Student: The target is the Bacteroidota gliding motility lipoprotein GldH: MKNIFFLLLTSVMFLSTCKKDDSDISNYCFDVPEIGGYIQRDANGSTIGIVGKPIHYPGEYPGAWMMVCPNPLFSYMNSFVVYCSDNTNEKKLWITRAKFKNQLSPTGVTLGMNTAWLSGGKIFEKKFVERDIHIDKSLFTEGYYRVYLEIDGQVYYDNLVISNETIYY

The starting design is a 71-residue minibinder: FLSDEEFERERKQLDEIVKGVHKLSDKAEERGVSDEDYYKLQRELYLEAKRNIEDPDFDMDELIERLLKKV

Co-folded model of the target and the binder:
């Protein structure tokens, strides 16, 4: 009887979480997300274009929003901002590598990297309460990234491109 | 940064433009539009929609069909 009760509790916890007490393993178990596109933004966060086929970032739900800017982050730029609608909750930010479909080359940036062996694990984590956080480019290499932000139990994301190109819009 | 009102307005406009981009993409694929031509159309869609999205007469479907006729 009591063993059945413990099994039910364990099952509920298992169903409500990604996997077991090794949550770091679950982060590495995720495939690198494949992005179909991204939103081009200037340093003020204004949209200046769209590359590829970006569909419904989770951060586009009506309750809250987030974004990264500037995007792409070009060679002469030193940092990007993660900006969001909330200034009251502690946000949990994490960043993973991402991979991009080759077909986006004519309208996007060209990165000289093979993404076939990228790990889906978290490469950056931080918590903050403010509406924005500045993140130094020197912490990252050229590539595609997905920036996640958890706000009040909801997860949002935006796609980030870091490029060694020198493009002025 | 933009004000909260400016960000919300831009986000709502962006949501509508992104929906238009997906519709353009789907129709371009159905019609066998080359990748090179598609990316040109996508840029044209973005620029024209951005300029006109607040015009009550703006029609995204009309824009999409007009762009597809160019190819």

Where do they meet?

Tutor: The binder's N-terminal loop and first helix lie against target residues including Asn44, Trp65, Met67 and Tyr83. Its second helix follows the target's Thr47 to Gly52 and reaches the loop around Leu104. All structures and binding effects here are computed, not measured.

Student: What does E8V+I17L do to the binder?

Tutor: It is predicted to be neutral, so the starting design stays. In the first helix, Val8 gives up glutamate's hydrogen bond to target Trp65, while Leu17, like isoleucine, only grazes target Ile50. New contacts elsewhere may compensate.

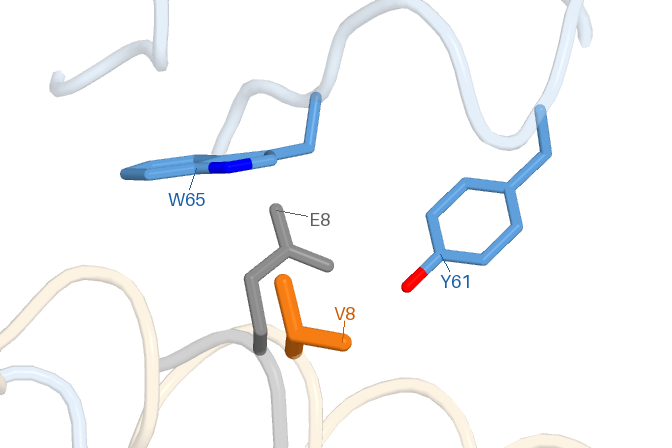
E8V beside target Tyr61 and Trp65, with the old side chain gray, the new one orange and target residues blue. Throughout, dashed lines are the polar contacts of just the one model drawn; the description keeps to bonds found in a majority of the models.

Student: And D4V?

Tutor: That design is more likely to bind, by the model, and becomes the best design so far. Early in the first helix, Asp4's salt bridge to target Arg131 gives way to valine packing against that arginine. Nonpolar contact may be worth more here than a charge pair competing with water.

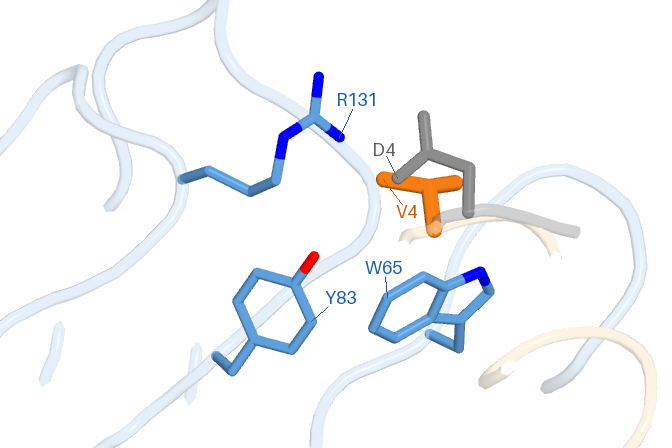
D4V with target Trp65, Tyr83 and Arg131.

Student: What about F1Y+R43E?

Tutor: It is inferior by the score and is dropped. Tyr1 hydrogen-bonds to target His134 but loses phenylalanine's contacts with Asn44, Cys69 and Tyr83. In the second helix, Glu43 cannot donate arginine's hydrogen bond to the target's Ile48 backbone. Either loss could matter.

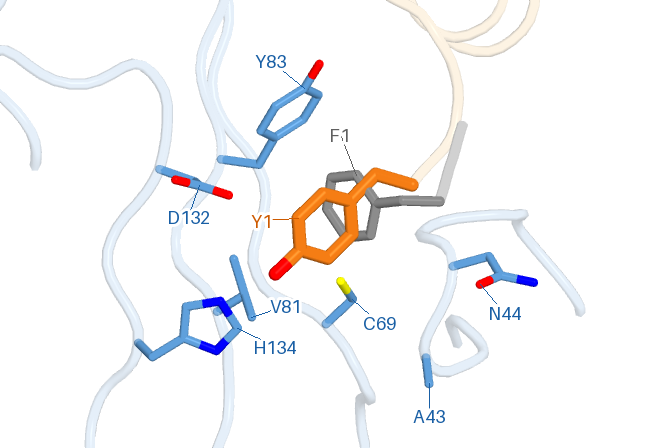
F1Y near target Asn44, Val81, Tyr83 and His134.

Student: How does E36D+Y38W fare?

Tutor: The pair is predicted to be neutral and is not kept. In the second helix, neither acid at position 36 holds on to the target, and either ring at 38 only brushes it, near Gly52.

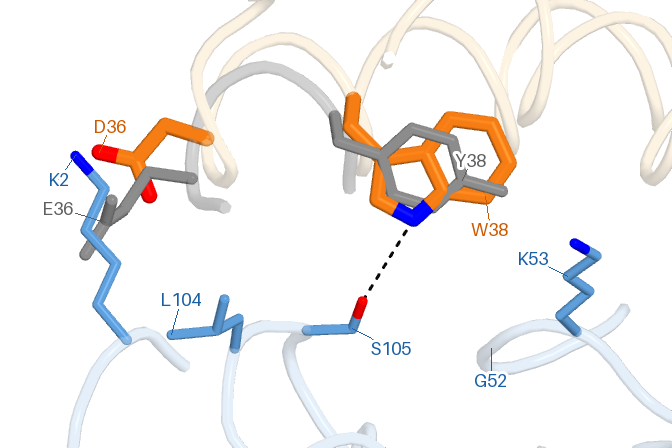
E36D+Y38W near target Gly52, Lys53, Leu104 and Ser105.

Student: And F7M+V18I, in the first helix?

Tutor: This design is superior by the score and becomes the best design so far. Met7 keeps phenylalanine's contacts with target Trp65 and Met67 and adds Tyr83, perhaps because its flexible chain fits between them. Ile18 trades valine's packing against target Pro54 for light contact with Ile39, Ile50 and Pro54. Neither substitution can be credited alone.

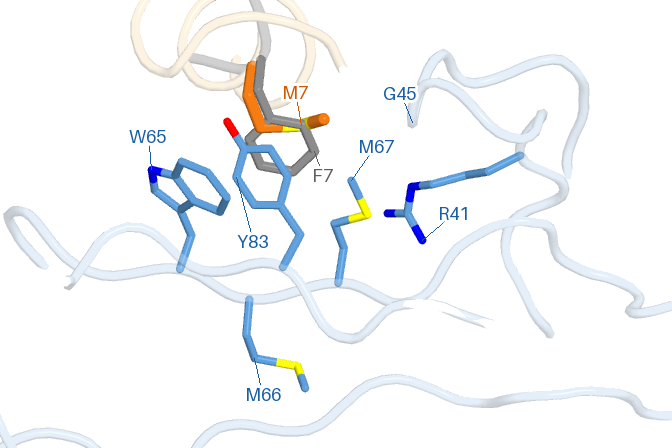
F7M among target Trp65, Met67 and Tyr83.

Student: What happens with L2F+D26Q?

Tutor: It is predicted to be strongly deleterious and is discarded. In the binder's loop, Leu2 makes backbone hydrogen bonds to target Asn44 and Tyr83. Phe2 rests against target Ser46 and loses the Asn44 bond, suggesting a shifted loop. Position 26 makes no lasting contact either way.

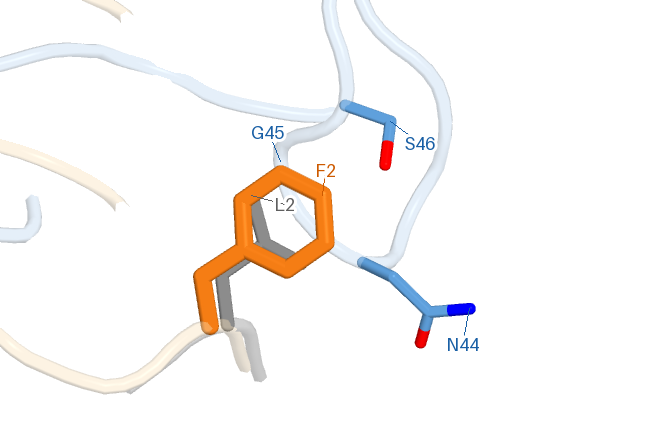
L2F beside target Asn44, Gly45 and Ser46.

Student: And L2A+R11F?

Tutor: By the model, it is less likely to bind, so it is set aside. Ala2 also loses the bond to target Asn44. In the first helix, Phe11 extends arginine's contact with target Trp65 to Tyr57 and Met67, but any benefit may be masked by the loop's loss.

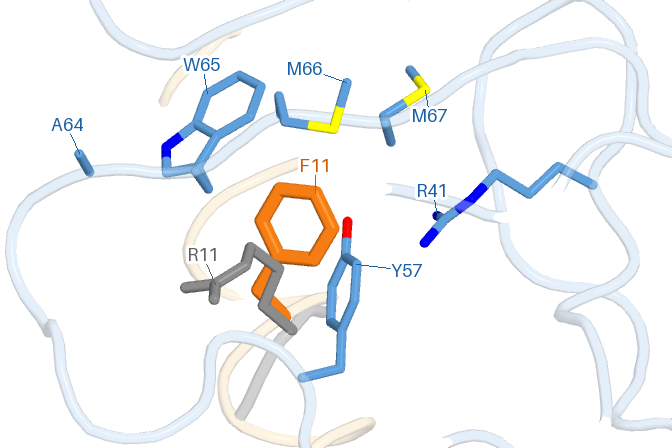
R11F with target Tyr57, Trp65 and Met67.

Student: How about L2T+R11Y?

Tutor: It is far inferior by the score and is dropped. Thr2 loses both backbone bonds. Tyr11 meets target Tyr57 and Trp65, but the binder's Phe1 leaves target Val81 and its Met7 leaves Met67. The N-terminal region seems to loosen.

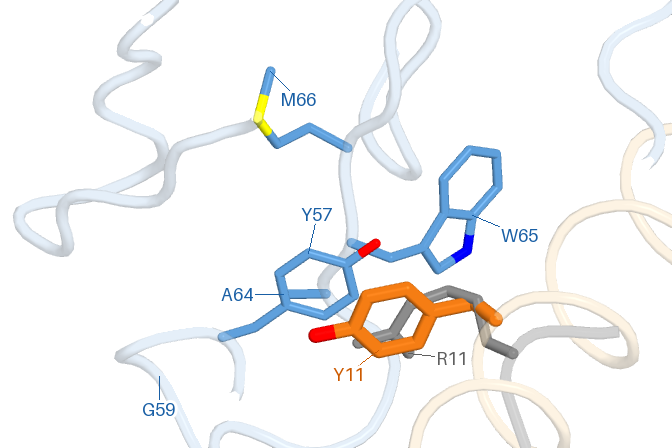
R11Y near target Tyr57 and Trp65.

Student: What does F1L+D26N do?

Tutor: The prediction is neutral, and the best design so far stands. Leu1 retains target Asn44 and Val81 and adds Tyr83 and Asp132, so leucine seems able to replace the ring. Asn26 only skims target Lys53.

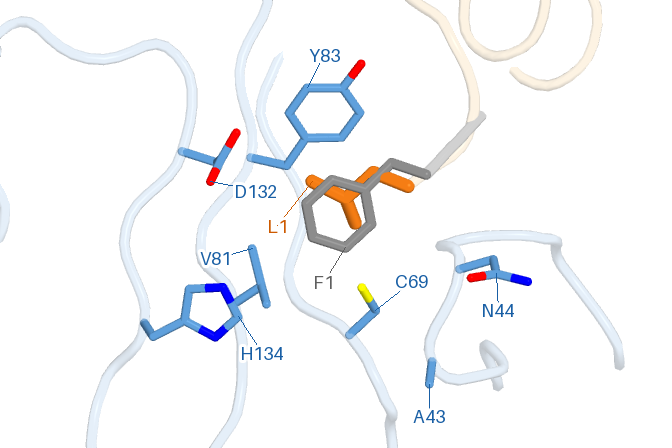
F1L among target Asn44, Val81, Tyr83 and Asp132.

Student: And I18H?

Tutor: The model makes binding much less likely, so Ile18 stays. Histidine lies against target His56, abandoning the light contacts with Ile39, Ile50 and Pro54. A polar ring probably suits that nonpolar patch poorly.

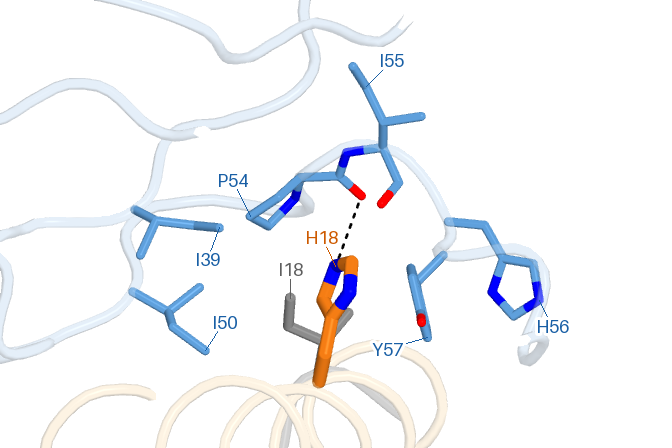
I18H with target Ile39, Ile50, Pro54 and His56.

Student: What about R11F+Y46F?

Tutor: This pair is predicted to be beneficial, giving a new best design so far. Where arginine met only target Trp65, Phe11 contacts Tyr61, Trp65 and Met67, a natural setting for an aromatic ring. In the second helix, Phe46 loses tyrosine's hydrogen bonds to the target's Thr47 and Gly49 backbone but still lies along Thr47 to Ile50. Packing may outweigh those bonds, though neither substitution is tested alone.

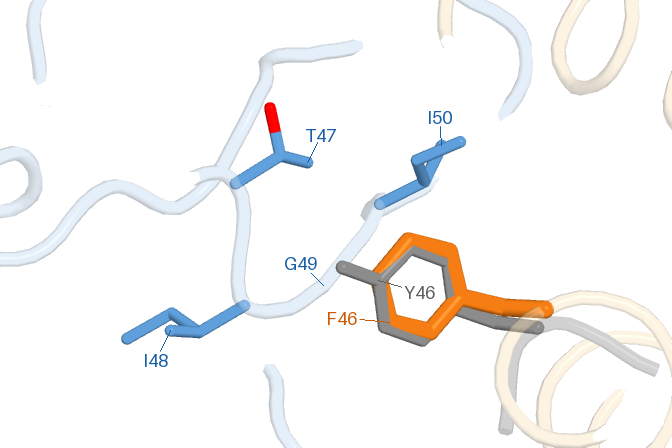
Y46F along target Thr47, Ile48, Gly49 and Ile50.

Student: And L2Q?

Tutor: On its own it is inferior by the score, so Leu2 remains. Glutamine hydrogen-bonds to target Ser46 instead of packing against it, and the backbone bond to Asn44 disappears. Leucine may hold the loop in position for that bond.

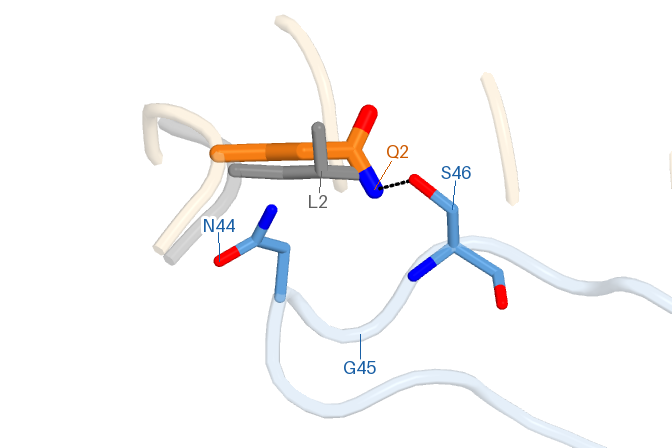
L2Q beside target Asn44, Gly45 and Ser46.

Student: How does I18T+Y39F fare?

Tutor: It is less likely to bind, by the model, and is not kept. The smaller, more polar Thr18 loses touch with target Ile39 and His56. In the second helix, Tyr39 spans the target loop from Gln103 to Pro106, whereas Phe39 keeps only Pro106. Either retreat could be responsible.

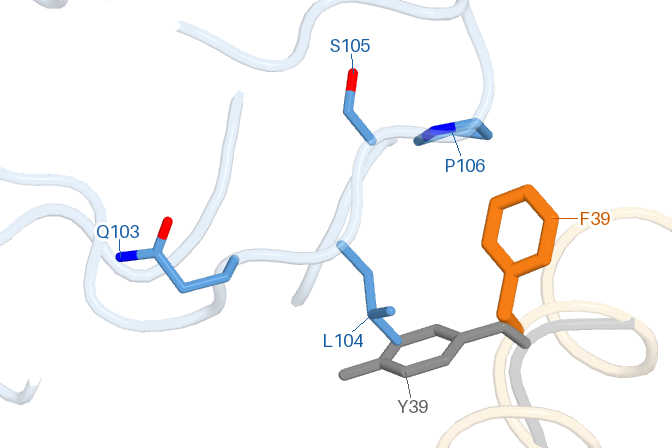
Y39F by target Gln103, Leu104, Ser105 and Pro106.

Student: And S3K+I18L?

Tutor: The predicted effect is deleterious, so both are dropped. In the binder's loop, Lys3 loses serine's faint contact with target Tyr83, while Leu18 sits more firmly than isoleucine against target Ile50, Pro54 and His56. The contacts do not clearly explain this outcome.

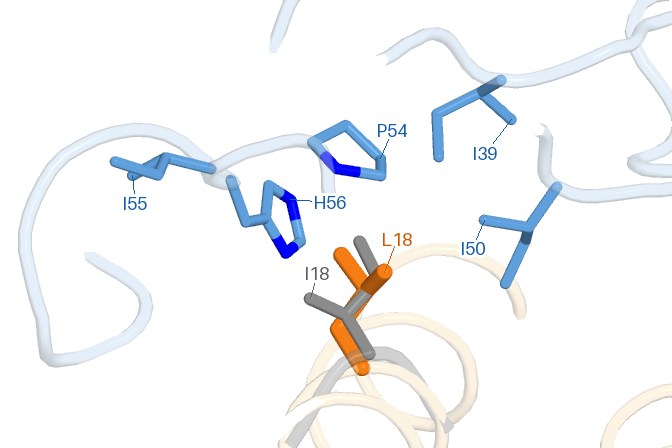
I18L with target Ile50, Pro54 and His56.

Student: What about L2F+Y38F?

Tutor: By the score it is far inferior, and it is discarded. Phe38 settles closer to target Lys53 than tyrosine does, but Phe2 again loses the bond to target Asn44. Both Phe2 designs fall sharply, which points to that substitution.

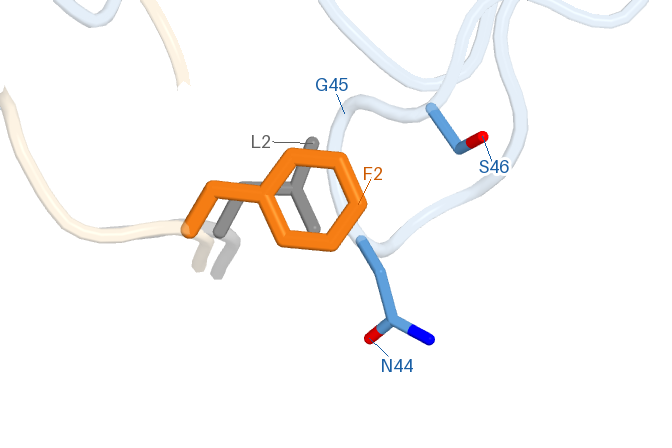
L2F next to target Asn44, Gly45 and Ser46.

Student: And F1L alone?

Tutor: It is predicted to be neutral, and Phe1 stays. Both side chains contact target Asn44, Val81, Tyr83 and Asp132, suggesting that nonpolar bulk matters more here than aromaticity.

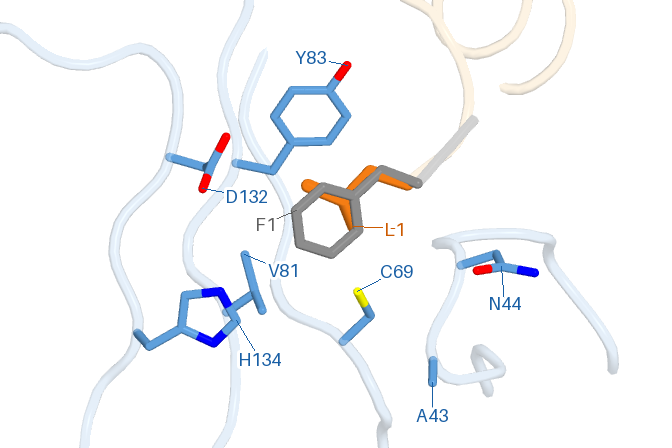
F1L near target Asn44, Val81, Tyr83 and Asp132.

Student: What does I17Y do?

Tutor: The design is about as likely to bind, by the model, so Ile17 stays. Tyrosine, like isoleucine, only grazes target Ile50, so this position probably lies at the interface's edge.

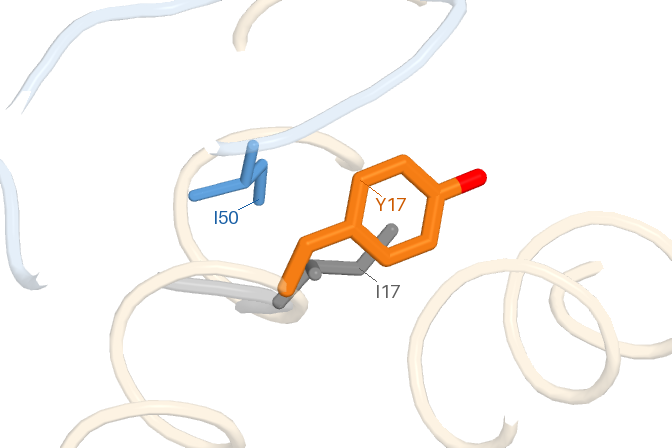
I17Y beside target Ile50.

Student: And S25P?

Tutor: It is predicted to be deleterious and is not kept. Pro25 still touches target Lys53 but lacks serine's hydrogen bond to it. Proline may also distort the first helix.

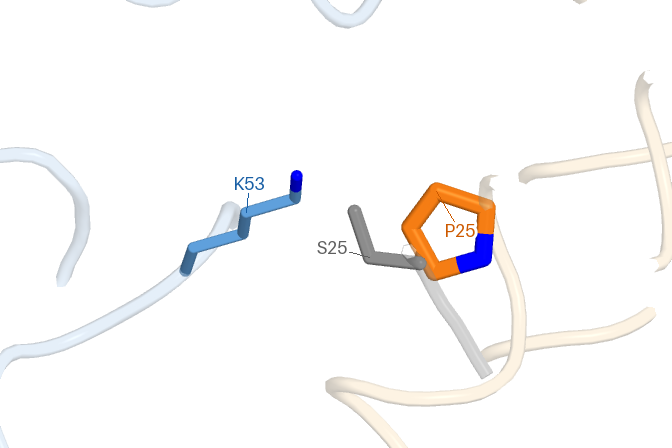
S25P beside target Lys53.

Student: Which design is best overall?

Tutor: The one carrying D4V+F7M+R11F+V18I+Y46F, which is far superior to the start by the score and has a confidently predicted interface: FLSVEEMEREFKQLDEIIKGVHKLSDKAEERGVSDEDYYKLQRELFLEAKRNIEDPDFDMDELIERLLKKV

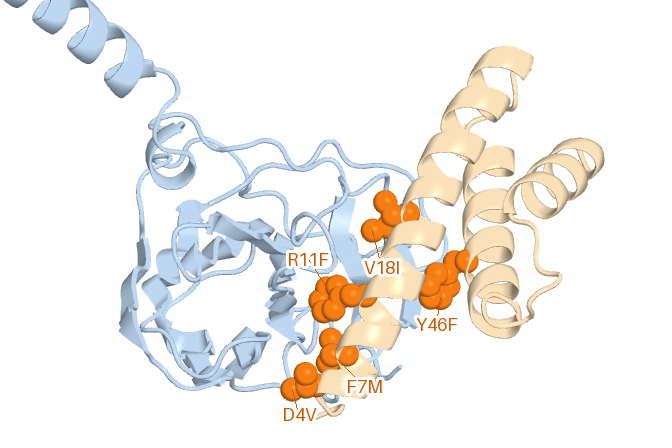
The final complex, with the target pale blue, the binder pale orange and side chains that differ from the start as orange spheres.

Student: So what does this target want from a binder?

Tutor: The predictions favor nonpolar side chains around target Trp65, Met67 and Tyr83: phenylalanine or leucine at binder position 1, valine at 4, and probably methionine at 7 and phenylalanine at 11. They favor leucine at 2, where every replacement loses the backbone bond to target Asn44. Binder Leu14, Ile18 and Phe46 cover the nonpolar patch around target Ile50.

The best design also keeps binder Ser25 bonded to target Lys53, Arg43 bonded to the target's Ile48 backbone, and Tyr39 against the target's Leu104 loop, though the evidence for Arg43 and Tyr39 comes from paired substitutions. Binder positions 17, 36 and probably 26 and 38 look tolerant. The predictions argue against replacing Leu2, putting polar residues at 18, or placing proline at 25.